The target is a bacterial protein containing an ABM domain, and its partner here is a helical minibinder of 93 residues.

Target sequence: MYAVFRETTYAPERPIQDAPEFVEFDRLHAGRPGYRGTVVTDVGDGRHLTMTLWATADDMHAAREALGPAIGKLLGPLMTAPSVLLGTGPVVVNDLLEAAAADGDIR

Starting binder sequence: SVEERADEIYRELLATPEGRQQLALFVQSLREQARKATGPDAPRERAVADEAADVLARILAAGPSDEGRPLRQRLHELKAELAEINPDVFGLS

Predicted starting complex, target first:
């Protein structure tokens, strides 16, 4: 499993979970091979820390190439800063809830 | 439309000192994006990021009025072009 960590920034008074564009973002990513999910944490002042999970690094790279322009057109207008890539790497410890890991879609 | 929501959001940001400061930081971040551009597309990425920063600076000067709407629309077009050139600029993948 491979993770991507980013900081993304939106307007503070407009929660991204209410934006129809974020629903479409989820739909586009769910269609990609190896997508395993995304966690988005609101850390204040419109700043969000995101973790996106992929089965492999190759799946992540293919998704960036395939979806990058679409995501920029979808979410870019709502952003108030460039996305900051904080880091990427293999998941070496995963102690997340087993009920989520036991769902049949995780490999 | 996302254009209408984005325009409404930017007008709200322009109406407060805190929102204006956030957009001023965005101008600087776009300049840094231009300066950091690498690879075969770097000249195009620099040009588009610098134009986006210029347009955003003009948006700040114009304020939240409807007269600034063409500038706000142009900014959204430039951000979409940046995403085409470099999928990381507004990426989450």

The site spans the target's helical stretch from G68 to L78, the loop from M79 to S83, a second patch from Y10 to E21, and nearby strands. Every structure and binding outcome here comes from a computer prediction, and none has been measured. Each candidate is made from the best design so far, called the template, and compared with it. Mutations are always in the binder.

Is the F26Y candidate predicted to bind the target more strongly? No, it appears to bind more weakly, so the template stays. Either ring on the binder's second helix rests against target T80, A81 and P82, so the contacts do not explain the loss. Perhaps the added hydroxyl is costly to bury without a hydrogen-bond partner.

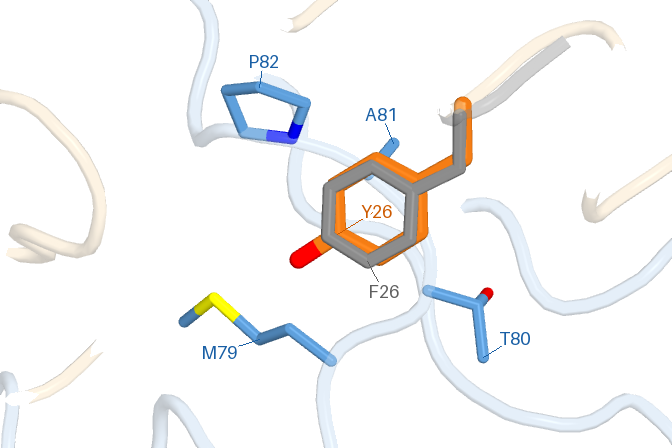
F26Y beside target M79, T80, A81 and P82, with the old side chain in gray, the new one in orange and target residues in blue. Dashes in these pictures mark polar contacts in a single prediction; a bond that most other predictions lack is treated as absent in the text.

Does K79A weaken or strengthen the predicted grip? It weakens it greatly in the model, and is dropped. From the binder's fourth helix, K79 donates hydrogen bonds to the backbone of target G76, P77 and M79, where a helix ends and carbonyls tend to be exposed. Alanine cannot supply those bonds, and the model can no longer place the binder reliably.

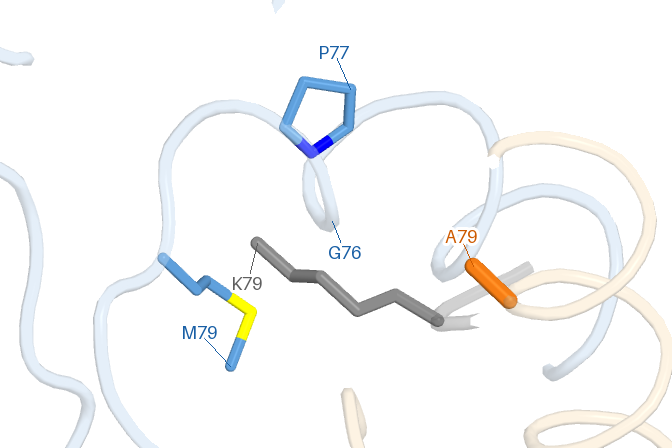
K79A with target G76, P77 and M79.

Does Q22R reduce how well the binder is expected to hold on? No, the predicted hold becomes firmer, and this is the new template. Glutamine on the second helix touches target P12 and T80, hydrogen-bonding to T80 and the Y10 backbone. Arginine gives up the T80 bond, keeps the rest, and reaches target D45 with a salt bridge and a backbone hydrogen bond. Its length and positive charge probably account for the gain.

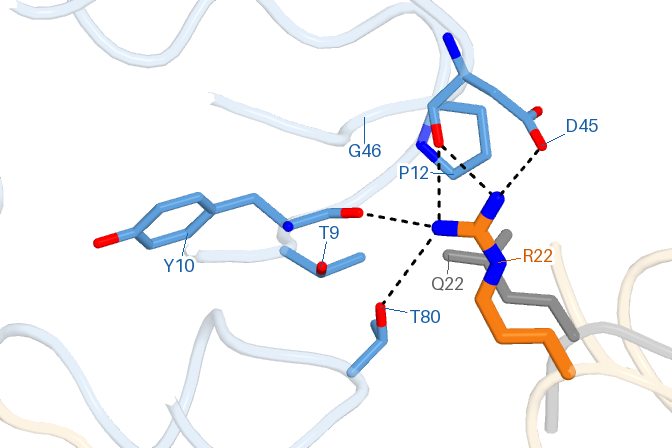
Q22R with target T9, Y10, P12, D45 and T80.

After L92S, does predicted binding go down? No, it goes up, and the template takes the serine. In the binder's tail, leucine touches target F22, F25 and L75 and makes a backbone hydrogen bond to T52. Serine keeps only F25, which hardly explains an improvement. The tail may settle more easily, and a salt bridge does appear elsewhere, between binder E84 and target K73.

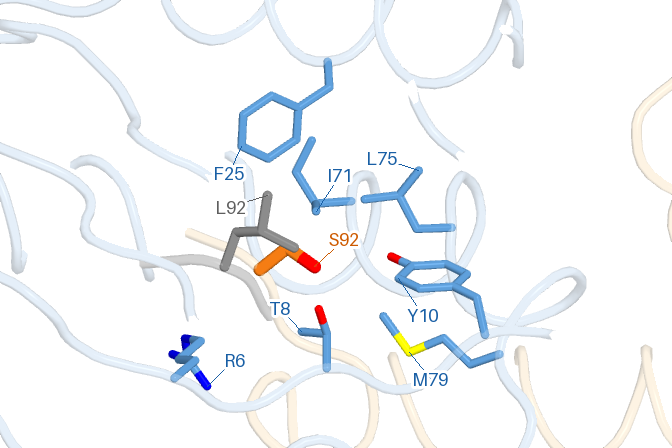
L92S with target R6, T8, Y10, F25, I71, L75 and M79.

Weaker or stronger in the model: the binder with A6L? Weaker, so alanine stays. On the first helix, A6 lies against target P77, and leucine reaches L78 too. But binder V2 loses both of those residues, and binder Y10 loses its hydrogen bond to target M79. The extra bulk seems to displace its neighbours.

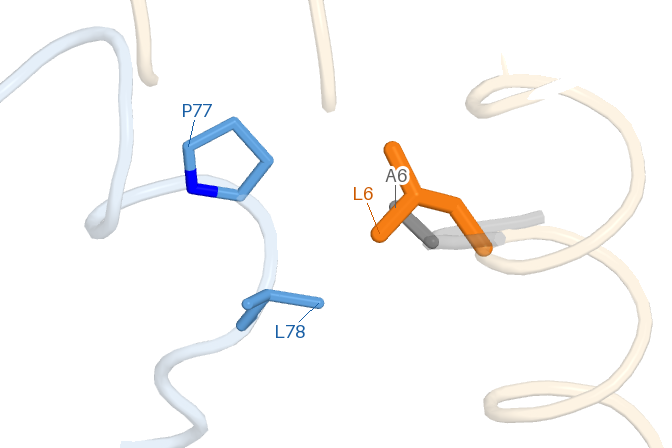
A6L with target P77 and L78.

Is Y10Q predicted to bind more strongly? No, it appears to bind far more weakly, and is set aside. Binder Y10, on the first helix, hydrogen-bonds to the backbone of target M79, while glutamine makes no lasting contact. Glutamine can donate hydrogen bonds too, so the tyrosine's reach and rigidity probably matter.

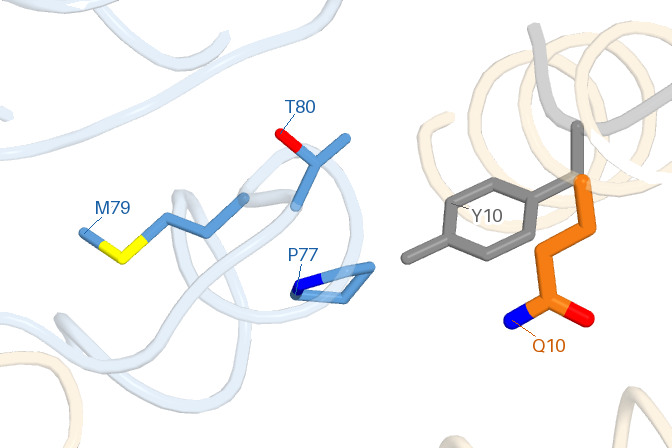
Y10Q with target P77, M79 and T80.

Does V2M loosen or tighten the modelled grip? Neither, the predicted grip is essentially unchanged, and valine remains. At the start of the first helix, both side chains touch target E21 and P77, and methionine exchanges L78 for L74. One nonpolar contact seems to substitute for another.

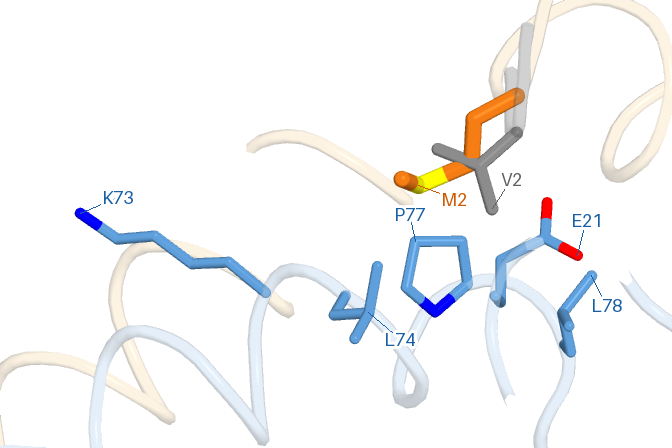
V2M with target E21, K73, L74, P77 and L78.

Does R5L reduce the predicted hold? Yes, the modelled hold is reduced, so we keep arginine. On the first helix, R5 lies against target P20 and forms a salt bridge with E21. Leucine loses both and touches L78 instead, apparently a poor exchange for the charge pair.

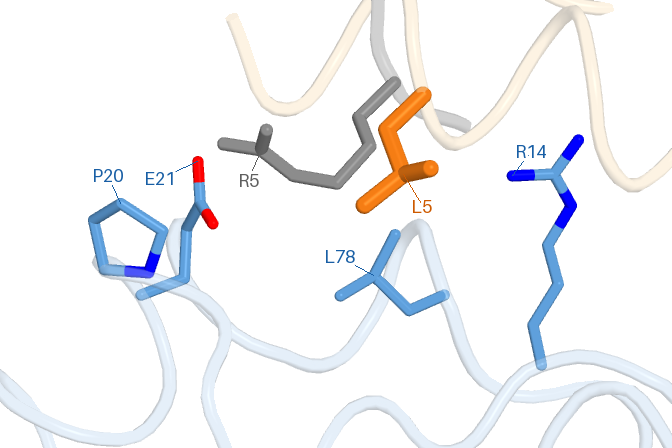
R5L with target R14, P20, E21 and L78.

With E8R/I9L/R22L, does computed binding fall? Yes, it is predicted to fall steeply, and the template is unchanged. Position 8 goes from a salt bridge with target R14 to a like charge beside it. Position 9 moves from target R14 to A11 and L78, and leucine at 22 keeps P12 and T80 but loses D45. Both lost charge pairs are plausible causes, though we cannot divide the blame.

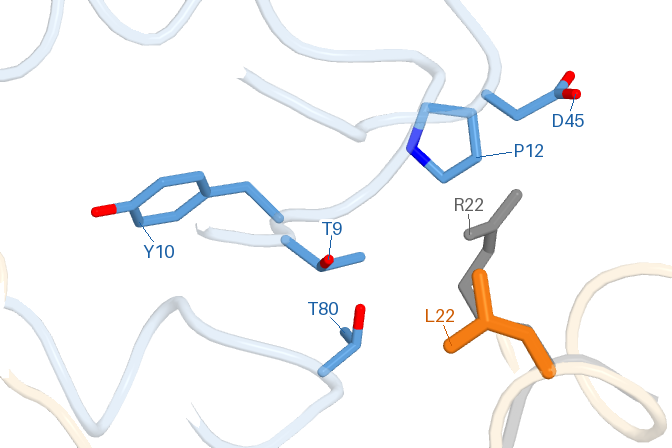
R22L with target T9, Y10, P12, D45 and T80.

Weaker or stronger by prediction: D88Y/F90Y/S92L? Much weaker, and none of these tail mutations is kept. Tyrosine at 88 touches target R64 and L85 and bonds to R6 through its backbone, but forfeits the aspartate's salt bridges with R6 and R64. F90 lies against target G72, G76, M79 and P82, whereas Y90 has no stable contact. Leucine at 92 trades target F25 for T8, I71, L75 and M79. Any of the three could contribute.

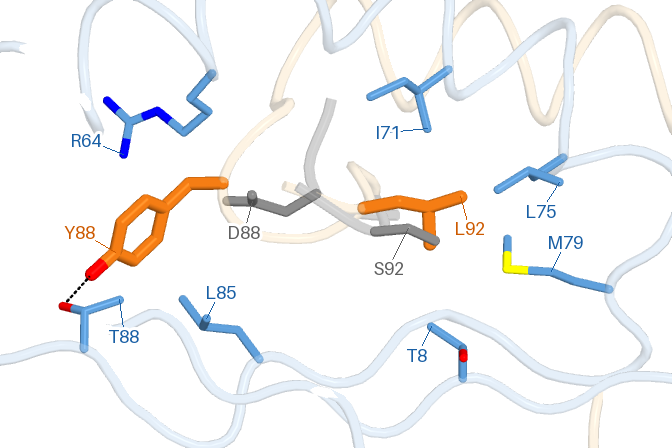
S92L and D88Y with target T8, R64, I71, L75, M79, L85 and T88.

Is E8A/R22A/A83Y expected to bind more strongly? No, it appears far weaker and is discarded. The alanines lose their contacts, including the salt bridges to target R14 and D45. On the fourth helix, tyrosine at 83 extends the alanine's contact with target G72 to G68 and I71, hydrogen-bonding to the G68 backbone, while binder P87 loses G68 and P69. Lost charge pairs or crowding could be responsible, and this candidate cannot separate them.

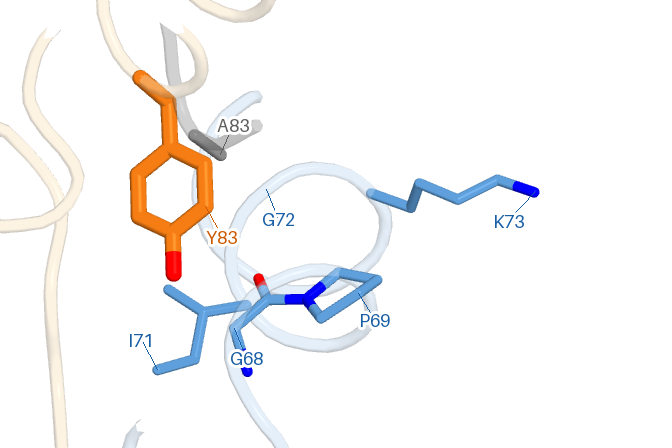
A83Y with target G68, P69, I71, G72 and K73.

Does F90M strengthen or weaken the predicted grip? It weakens it in the model, so phenylalanine stays. The ring in the binder's tail spans target G72, G76, M79 and P82, while methionine touches only M79. A flat, nonpolar ring probably covers this glycine-lined surface best.

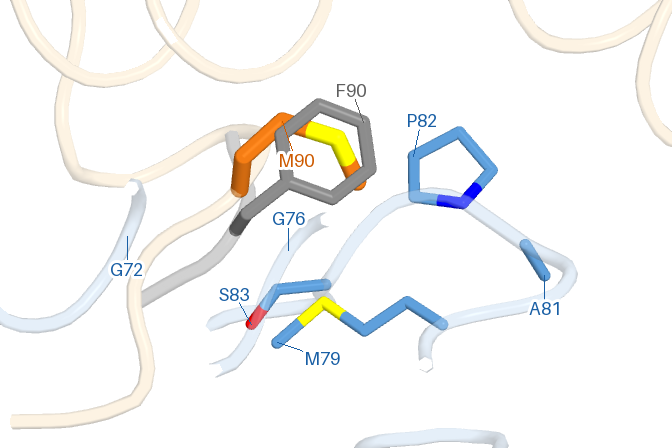
F90M with target G72, G76, M79, A81, P82 and S83.

Does E12D lessen the expected hold? No, the predicted hold is about the same, and the template keeps glutamate. Both acids form a salt bridge from the first helix to target R14, which suggests that the exact length matters little here.

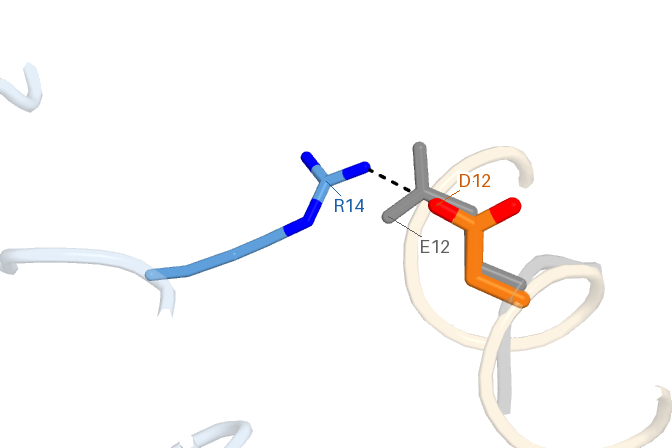
E12D with target R14.

After K79F, does modelled binding go down? Yes, it is predicted to drop sharply, and lysine stays. Its hydrogen bonds to the backbone of target G76 and M79 vanish, and phenylalanine finds no persistent contact. Binder V2 also loses target E21, P77 and L78. Since both a small and a large nonpolar residue fare badly, the lysine's amino group is probably what counts.

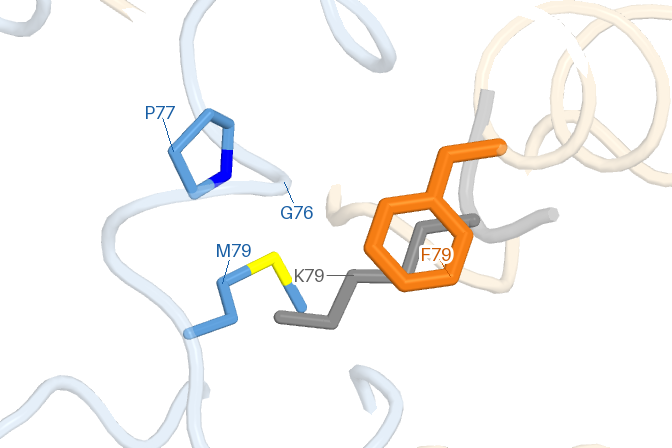
K79F with target G76, P77 and M79.

Weaker or stronger in the prediction: Q33V/H76N/G91S? Stronger, and all three enter the template. On the second helix, valine rests against target P82, which glutamine only grazes. On the fourth, asparagine keeps the histidine's contact with target P77. In the tail, serine preserves the backbone hydrogen bond to target S83 and adds contact with R6. A closer fit at P82 or R6 may help, but no single mutation can claim the credit.

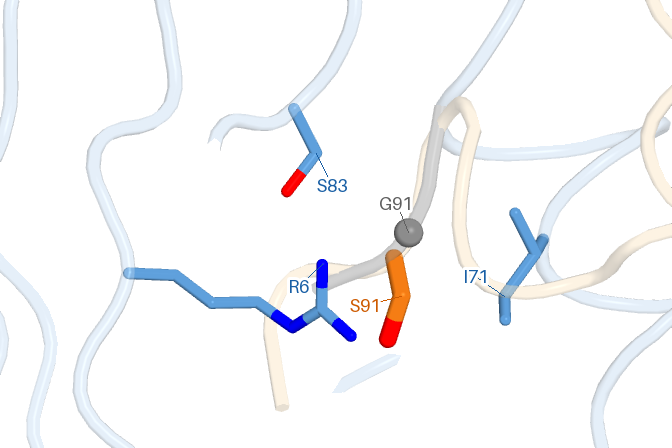
G91S with target R6, I71 and S83.

Is R5W predicted to bind more strongly? No, it appears weaker, and arginine remains. Tryptophan keeps target L78, adds I16 and A19, and removes a like charge near R14, yet loses P20 and the salt bridge to E21. As with leucine, nonpolar contact does not seem to repay that loss.

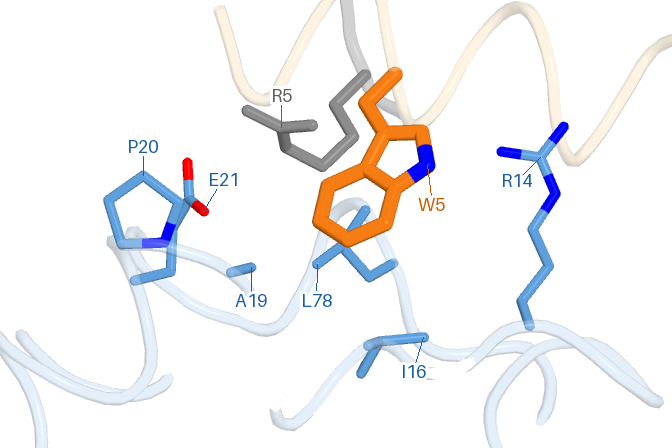
R5W with target R14, I16, A19, P20, E21 and L78.

Does V89Y weaken or strengthen the computed grip? Neither, the prediction barely moves, so valine stays. This tail position hydrogen-bonds to target S83 backbone to backbone, which either residue can do. That may explain the tolerance, even though binder V33 and F90 lose contact with target P82.

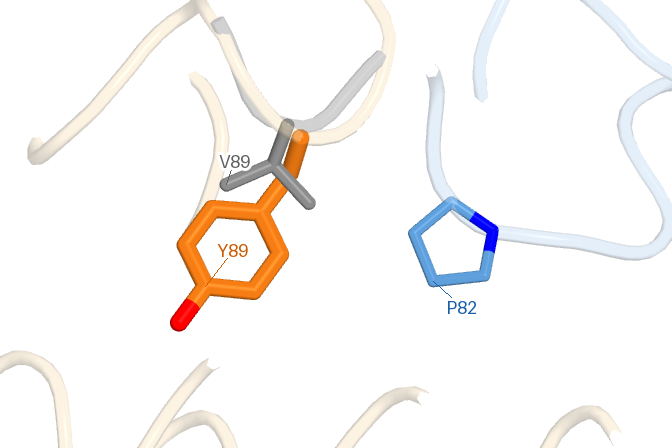
V89Y with target P82.

The best design overall carries Q22R/Q33V/H76N/G91S/L92S. It is predicted to bind far better than the starting binder, and its interface is modelled with confidence.

Final binder sequence: SVEERADEIYRELLATPEGRQRLALFVQSLREVARKATGPDAPRERAVADEAADVLARILAAGPSDEGRPLRQRLNELKAELAEINPDVFSSS

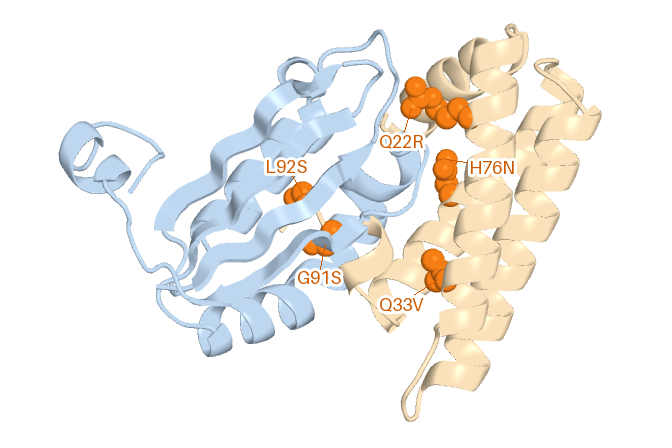
The whole final complex, with the target in pale blue, the binder in pale orange and side chains that differ from the start as orange spheres.

So what does this target want from a binder? The predictions favor hydrogen-bond donors that reach its backbone from G76 to M79, supplied by binder K79 and Y10. They favor phenylalanine at binder positions 26 and 90, flanking target P82, and arginine at 5 and 22, facing target E21 and D45. In the final model, R22 meets D45 through a backbone hydrogen bond, without the earlier salt bridge.

Acids at binder positions 8, 12 and 88 complement target R14, R6 and R64, although the acids at 8 and 88 are only removed alongside other mutations. Small side chains are favored at binder positions 6 and 92, while 2 and 89 tolerate the larger ones tried. The predictions argue against crowding target P77, adding a hydroxyl to binder F26, and trading a charge pair or a bond to the target's backbone for nonpolar bulk.